Designing a minibinder against a LuxR-type regulator

The surface that the starting binder covered was largely helical, a patch of alanine, valine, leucine and methionine side chains with charged residues nearby. It belonged to a LuxR C-terminal-related transcriptional regulator from Niveibacterium, of which the sequence here may be one domain.

Target: MHPACEVIATDTAPRAVLTAREQQVLNAVMRGERNREIAQALQISVKTVEHHRATLMRKAGARTAADLAARVLSGRLRIVTNKPVVT

Starting binder, 92 residues: SDYKEYLKEIRKNAKLAKAFFKSLYDRVAKKSPEARREYEKLFKEFMKAFKKIMNSEHVSREEIQDVIKAGQKLIALIKKVLDDDDDDDDDQ

A model of the two together, with the target as the first chain:
Amino acid sequence: MHPACEVIATDTAPRAVLTAREQQVLNAVMRGERNREIAQALQISVKTVEHHRATLMRKAGARTAADLAARVLSGRLRIVTNKPVVT
Amino acid sequence: SDYKEYLKEIRKNAKLAKAFFKSLYDRVAKKSPEARREYEKLFKEFMKAFKKIMNSEHVSREEIQDVIKAGQKLIALIKKVLDDDDDDDDDQ
């Protein structure tokens, strides 16, 4: 009988990779911003926000904002970017 | 070094979680006086652990785990109380 390997392996499993736009939407969702507010801040349509939100939720394996917060808190999400800020 | 970058990431994630928990207070508090009281209790515990990792120059692995565990308790309460009305988007 195996224990729940999923829980044990989460720190070693590959992290979800978010685009820069998905990261921006993630940050806004975590701050409690509504889709309209996010759309205004990022200067994109609400429908585009919904698309990015659905994609980031799928990448994170999250069904709810609470699931997403759990992934954020545990460090299971990161951005692959070509270059961070120099020094 | 690697520790400073790791701590920076942990602090960033904890700040996002704090903002999330603050944004949900009113929704949880509306469900019942018991939910409000439990949320306030767990948020206070989270904030104790949060302050330790934010205000200390040297943060132990145990202190990092404390903030994560405290946040997970809040997340469990949120799931229990708000599962059916997780998102309310008026712009839809």

All structures and outcomes here were computed, so statements about binding describe modelled interfaces that no experiment has checked.

The binder's first helix laid Asn13, Leu16, Ala17 and Phe20 across a patch that included target Met30, Ala69, Val72 and Leu73, and its third helix added Ile75. Binder Glu9, Lys79 and Asp87 formed salt bridges with target Arg15, Asp67 and Arg53, respectively. Each mutant was made from the best design so far, called the reference, and compared with it. Below, residues belong to the binder unless marked as the target's.

1. Glutamine in place of Asn13, with proline in place of Asp86, was predicted to be deleterious. Asn13 had hydrogen-bonded to the backbone of target Val72. Glutamine kept the packing there but lost the bond, perhaps because its amide sat one carbon farther out, and the binder shifted. Position 86, in the acidic tail, had no lasting contact either way.

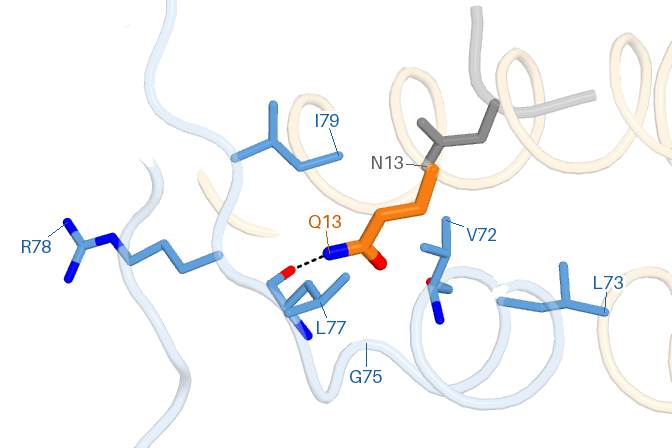
Glutamine in place of Asn13 near target Val72 and Leu73, with the old side chain gray, the new one orange and target residues blue. Throughout, dashed lines are the polar contacts of just the one model drawn; a bond that most other predictions lack is treated as absent in the text.

2. Asparagine in place of Asp87 and tyrosine in place of Asp88 were predicted to be neutral. The salt bridge to target Arg53 disappeared, as did a faint contact with target Arg34, suggesting that these tail interactions counted for little.

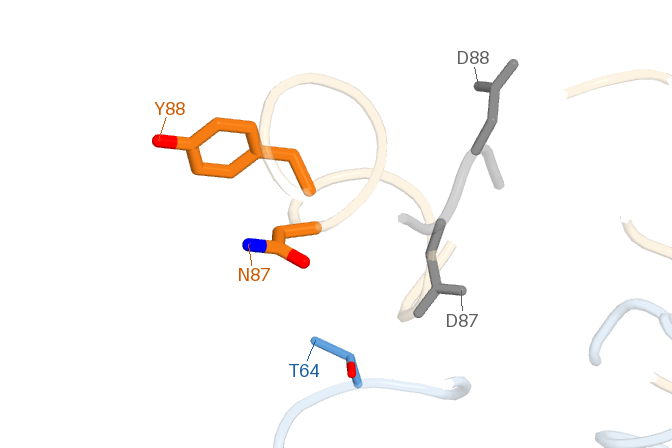
Asparagine and tyrosine in place of Asp87 and Asp88, with target Thr64 and the old binder overlaid on the new pose.

3. With leucine in place of Ala17 and asparagine in place of Asp87, the mutant was about as likely to bind, by the model. Alanine had met only target Leu73, whereas leucine also reached target Ala69 and Val72. However, the binder moved and its third helix lost some packing on target Ala66 and Asp67, so gains and losses may have cancelled.

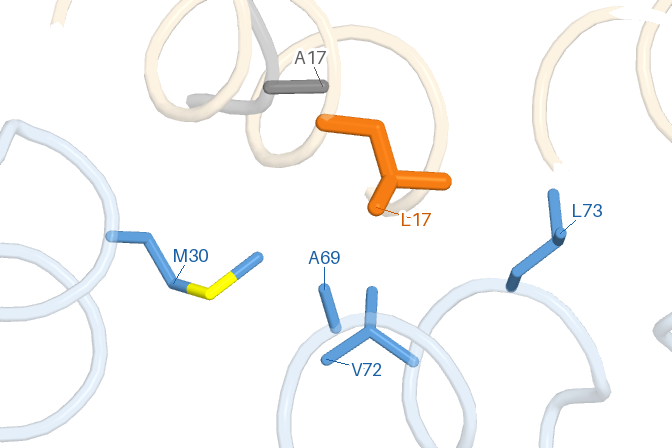
Leucine in place of Ala17, beside target Ala69, Val72 and Leu73.

4. A mutant with aspartate in place of Glu9, glutamine in place of Leu16 and valine in place of Asp89 was expected to be a weaker binder. The shorter Asp9 lost the salt bridge to target Arg15. Leu16 had rested against target Asn27, Met30 and Val72, while polar glutamine only grazed the last two. Either loss could have mattered; position 89 stayed marginal.

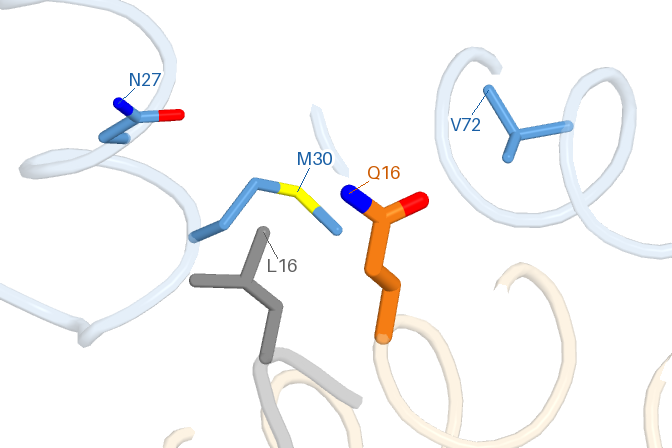
Glutamine in place of Leu16, facing target Asn27, Met30 and Val72.

5. Glutamine in place of Asn13, aspartate in place of Ala19 and glycine in place of Asp88 were predicted to be harmful. Gln13 bonded to the backbone of target Leu77 instead of Val72, Asp19 lay against target Arg31, and Gly88 had no stable partner. Both Gln13 mutants had now fared worse, which suggested a preference for the shorter amide, although neither isolated it.

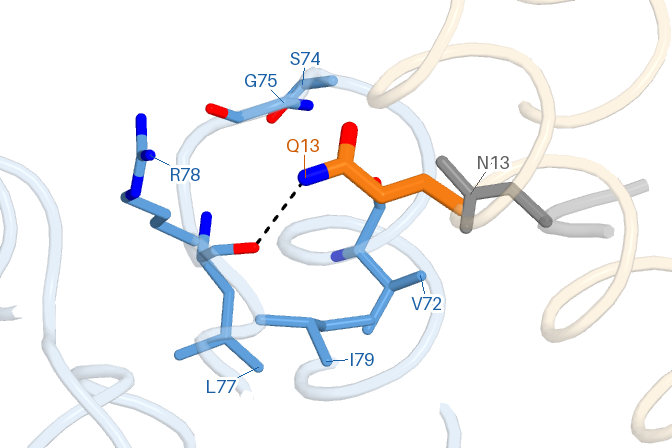
Glutamine in place of Asn13, with target Val72, Leu77 and Ile79.

6. Threonine in place of Asp86 and histidine in place of Gln92 were predicted to be harmless. Neither original residue had held the target, and the replacements added only a glancing contact between Thr86 and target Thr64.

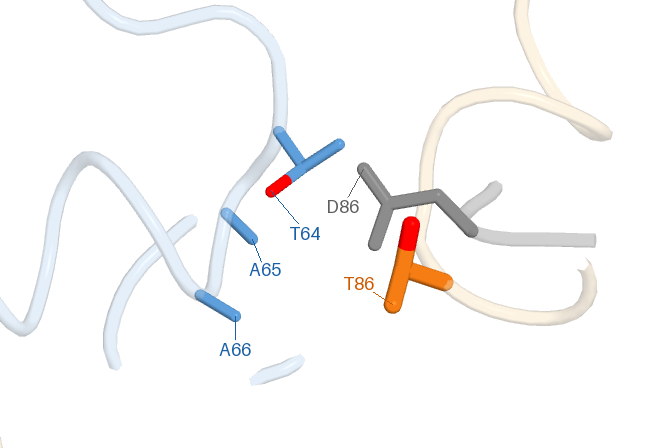
Threonine in place of Asp86, near target Thr64, Ala65 and Ala66.

7. Methionine in place of Phe20, arginine in place of Ile78 and tyrosine in place of Lys79 made the mutant far less likely to bind, by the model. It could not be placed reliably, so its contacts were unknown. Phe20 had covered target Met30, Ala65, Ala66 and Ala69, and small alanines leave room for a flat ring. Losing that ring was one plausible cause, as were losing the Lys79 salt bridge and putting a charge at the formerly nonpolar position 78.

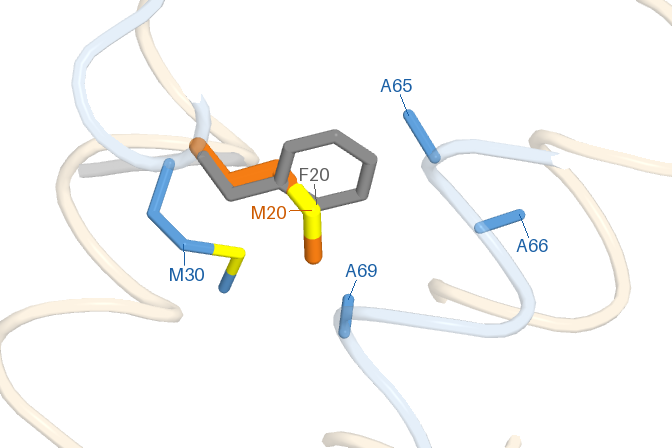
Methionine in place of Phe20, overlaid on the earlier design's pose beside target Met30, Ala65, Ala66 and Ala69.

8. Leucine in place of Ala14, valine in place of Ala17 and tyrosine in place of Phe20 were predicted to be beneficial, and this mutant succeeded the starting design as the reference. Tyrosine preserved the ring's contacts and added a hydrogen bond to the backbone of target Ala66. Val17 reached target Val72 as well as Leu73, which Leu14 brushed. The binder shifted, bringing Ile10 against target Ile8 and breaking the Asn13 bond to target Val72. Fuller coverage of the nonpolar patch probably helped, but no single replacement could be credited.

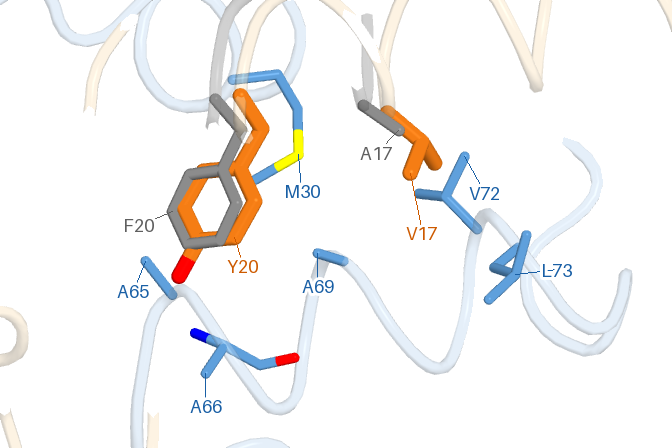
Tyrosine in place of Phe20 and valine in place of Ala17, with target Met30, Ala66, Val72 and Leu73.

9. Valine in place of Arg61 and asparagine in place of Asp89 were predicted to be neutral. In the third helix, valine kept arginine's packing on target Val7 and also reached target Pro3, while the tail gave up only faint contacts.

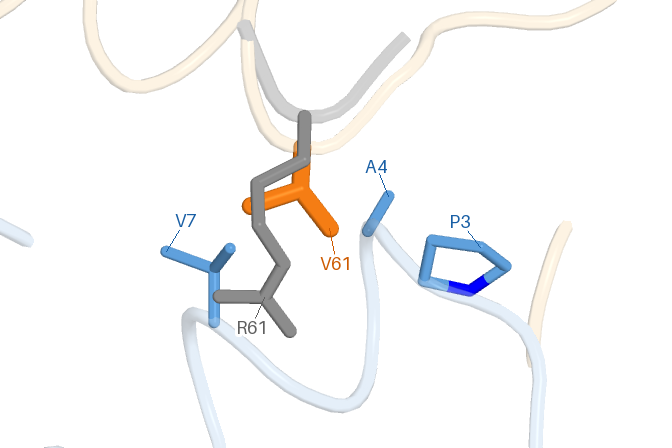
Valine in place of Arg61, near target Pro3, Ala4 and Val7.

10. The mutant with alanine in place of Tyr6, threonine in place of Ile68 and proline in place of Asp86 was expected to bind about as well as the reference. Tyr6, in the first helix, had leaned on target Ala4, and Ile68, in the third, on target Ile8. Their smaller successors only skimmed the target, so both contacts seemed dispensable in this pose.

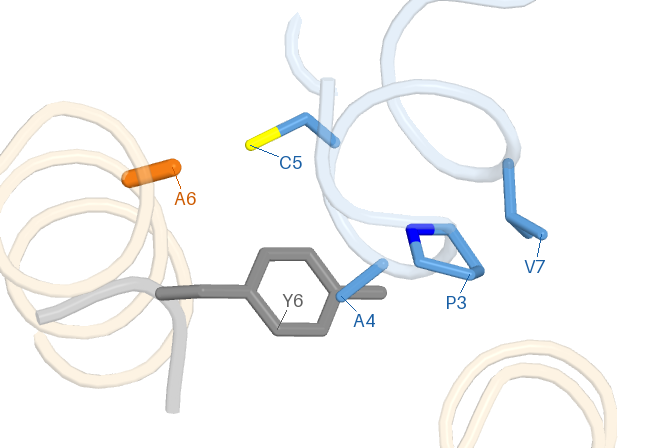
Alanine in place of Tyr6, near target Ala4, Cys5 and Val7.

11. Alanine in place of Tyr6, this time with leucine in place of Ile75, was predicted to be harmless. Ala6 had no persistent contact, and leucine held target Ala69 and Ala70 while releasing target Ala66. Ser23 gained packing on target Arg31. A similar hydrophobic side chain apparently sufficed at position 75.

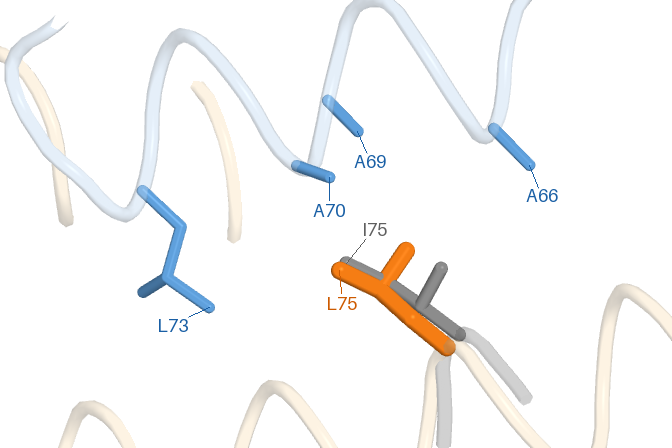
Leucine in place of Ile75, beside target Ala66, Ala69 and Ala70.

12. With lysine in place of Ile10 and asparagine in place of Ala19, the mutant was expected to be a much stronger binder, and it became the reference. The local contacts explained little: Lys10 left target Ile8 and merely grazed target Gly75, while Asn19 lay against target Arg31 as alanine had. The binder as a whole moved, however. Tyr3 met target Ala4, and Lys12 packed against target Gln23 and hydrogen-bonded to target Thr81. The Tyr20 bond to target Ala66 and some third-helix packing were lost. The benefit probably came from this new seating.

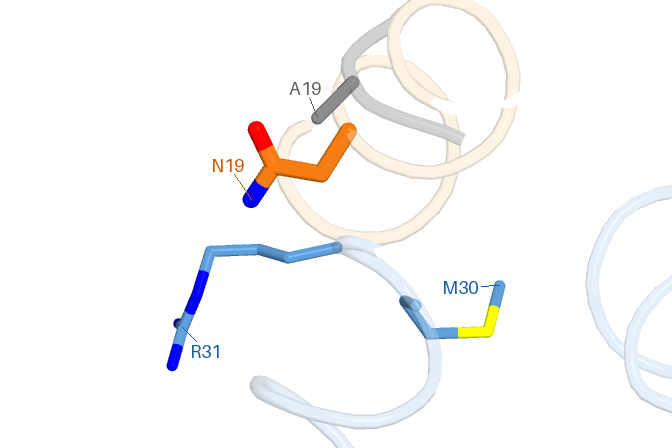
Asparagine in place of Ala19, beside target Met30 and Arg31.

13. Phenylalanine in place of His58, threonine in place of Ile68 and asparagine in place of Asp91 were predicted to be deleterious. In the new reference Ile68 rested on target Ser74, whereas threonine only brushed target Leu73. Lys12 lost both its partners, and Asn13 lost a hydrogen bond that it had been making to the backbone of target Ile79. Loop positions 58 and 91 had no lasting contacts before or after.

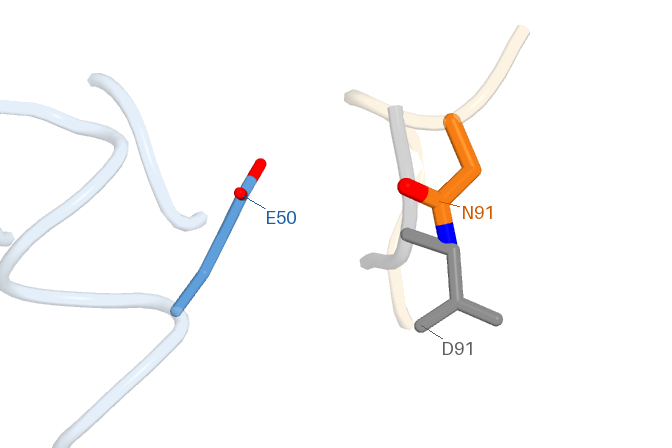
Asparagine in place of Asp91, with target Glu50.

14. Threonine in place of Ile68, glutamate in place of Asp85 and asparagine in place of Asp91 left the mutant less likely to bind, by the model. Neither tail position engaged the target. The binder shifted, and the same Ile68, Lys12 and Asn13 contacts vanished, suggesting that a third-helix replacement could unseat the first helix.

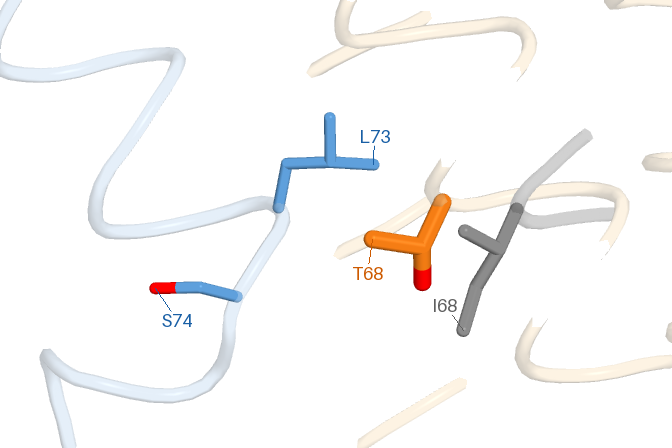
Threonine in place of Ile68, near target Leu73 and Ser74.

15. Threonine in place of Ile68 and asparagine in place of Asp91, with nothing else, were predicted to be very harmful. The losses at target Ser74, Gln23, Thr81 and Ile79 recurred. The contacts did not explain why the penalty exceeded that of the previous two mutants.

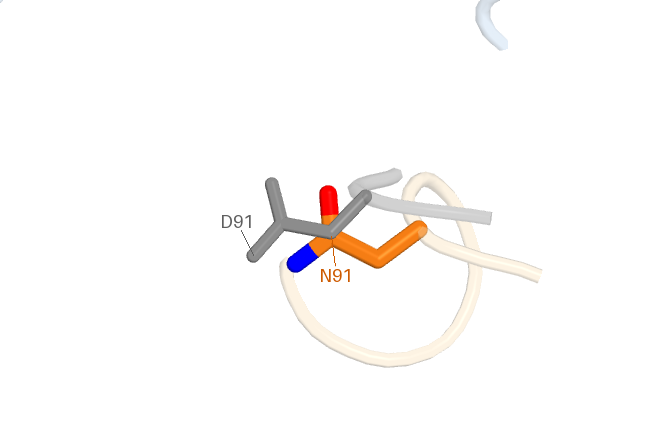
Asparagine in place of Asp91, with no target residue near enough to draw.

16. Proline in place of Asp2 and asparagine in place of Val67 were predicted to be neutral. Before and after, position 2 just reached target Ile8 and position 67 just reached target Leu73. Such peripheral sites seemed to tolerate quite different chemistry.

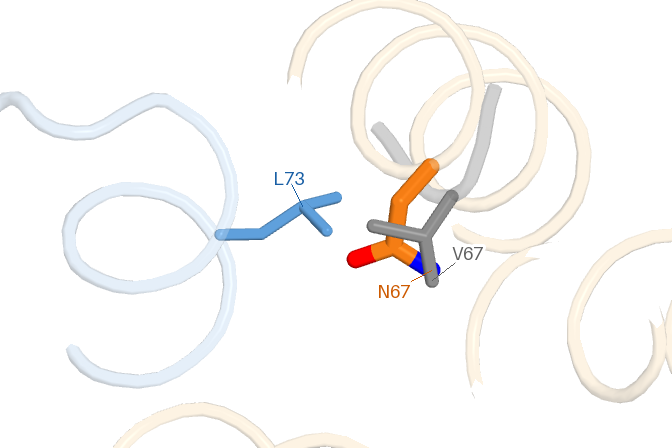
Asparagine in place of Val67, near target Leu73.

17. The mutant with phenylalanine in place of His58 and threonine in place of Ile68 was expected to be a much weaker binder. Phe58 found target His2 and Tyr6 bonded to target Asp11, but the binder shifted and again lost the same Ile68, Lys12 and Asn13 contacts. Thr68 was the only replacement common to all four mutants with this pattern, making it the likely cause. Its harmlessness in mutant 10 suggested that the larger, nonpolar isoleucine mattered only after the binder had been reseated.

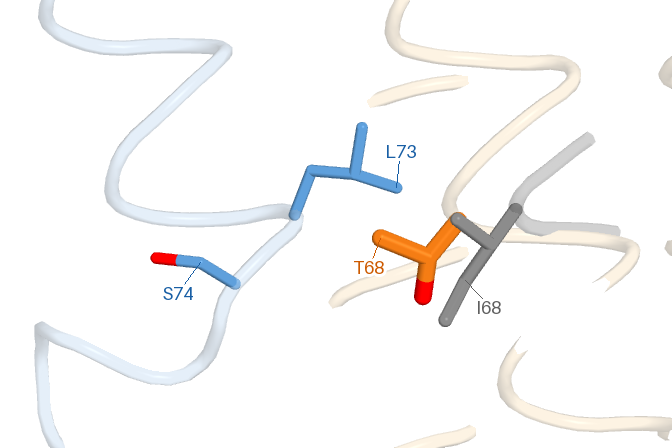
Threonine in place of Ile68, beside target Leu73 and Ser74.

18. Leucine in place of Lys10 and asparagine in place of Asp91 were predicted to be strongly deleterious. Leu10 found no stable partner, and Asn91 only skimmed target Glu50 and Arg53. The binder moved: Tyr3 and Tyr6 left target Ala4 and Val7, and Glu9 switched its salt bridge from target Arg78 back to target Arg15. Together with mutant 12, this suggested that lysine at position 10 favored a seating that isoleucine and leucine did not, though it was never tested alone.

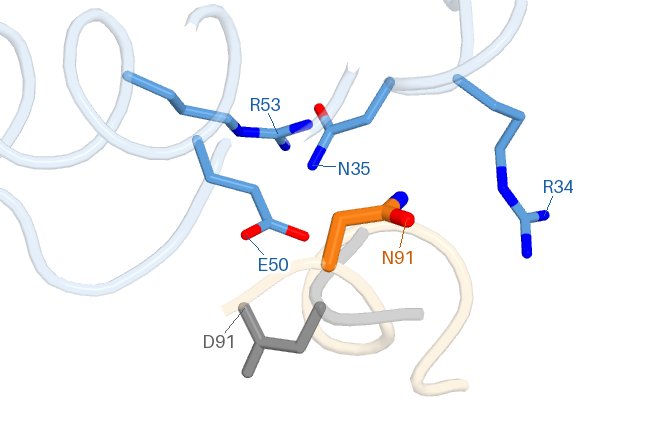
Asparagine in place of Asp91, with target Arg34, Asn35, Glu50 and Arg53.

The best design was mutant 12, which carried Lys10, Leu14, Val17, Asn19 and Tyr20. Its interface was modelled with confidence, and it was expected to be a much stronger binder than the starting design.

Final binder: SDYKEYLKEKRKNLKLVKNYFKSLYDRVAKKSPEARREYEKLFKEFMKAFKKIMNSEHVSREEIQDVIKAGQKLIALIKKVLDDDDDDDDDQ

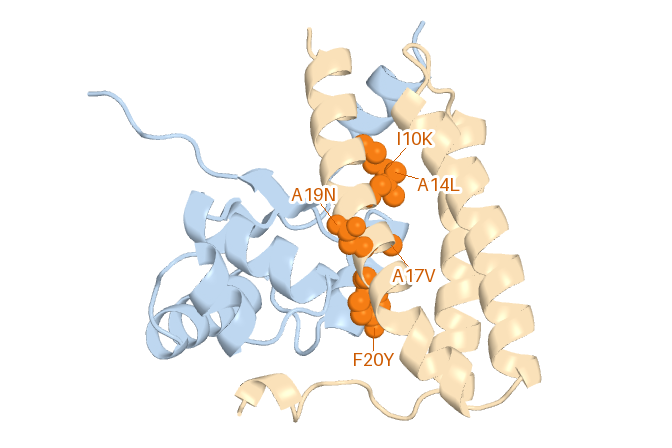
The whole final complex, with the target pale blue, the binder pale orange and side chains that differ from the start as orange spheres.

The predictions favored a binder whose first helix carried the interface. Its nonpolar core was leucine at position 16 against target Leu26, Met30 and Ile79, valine at 17 against target Ala69, Val72 and Leu73, and an aromatic ring at 20 over target Met30 and the neighboring alanines. Polar partners lay alongside: Glu9 for target Arg78, Lys12 for target Gln23 and Thr81, and the short amide of Asn13 for the backbone of target Ile79. Lysine at 10 and isoleucine at 68 appeared to support that arrangement, while a hydrophobic residue at 75 met target Ala70.

The model disfavored mutants with glutamine at 13 or 16, a shorter acid at 9 or no ring at 20, and, in the final pose, leucine at 10 or threonine at 68, although each came with other replacements. Changing the acidic tail brought no predicted gain.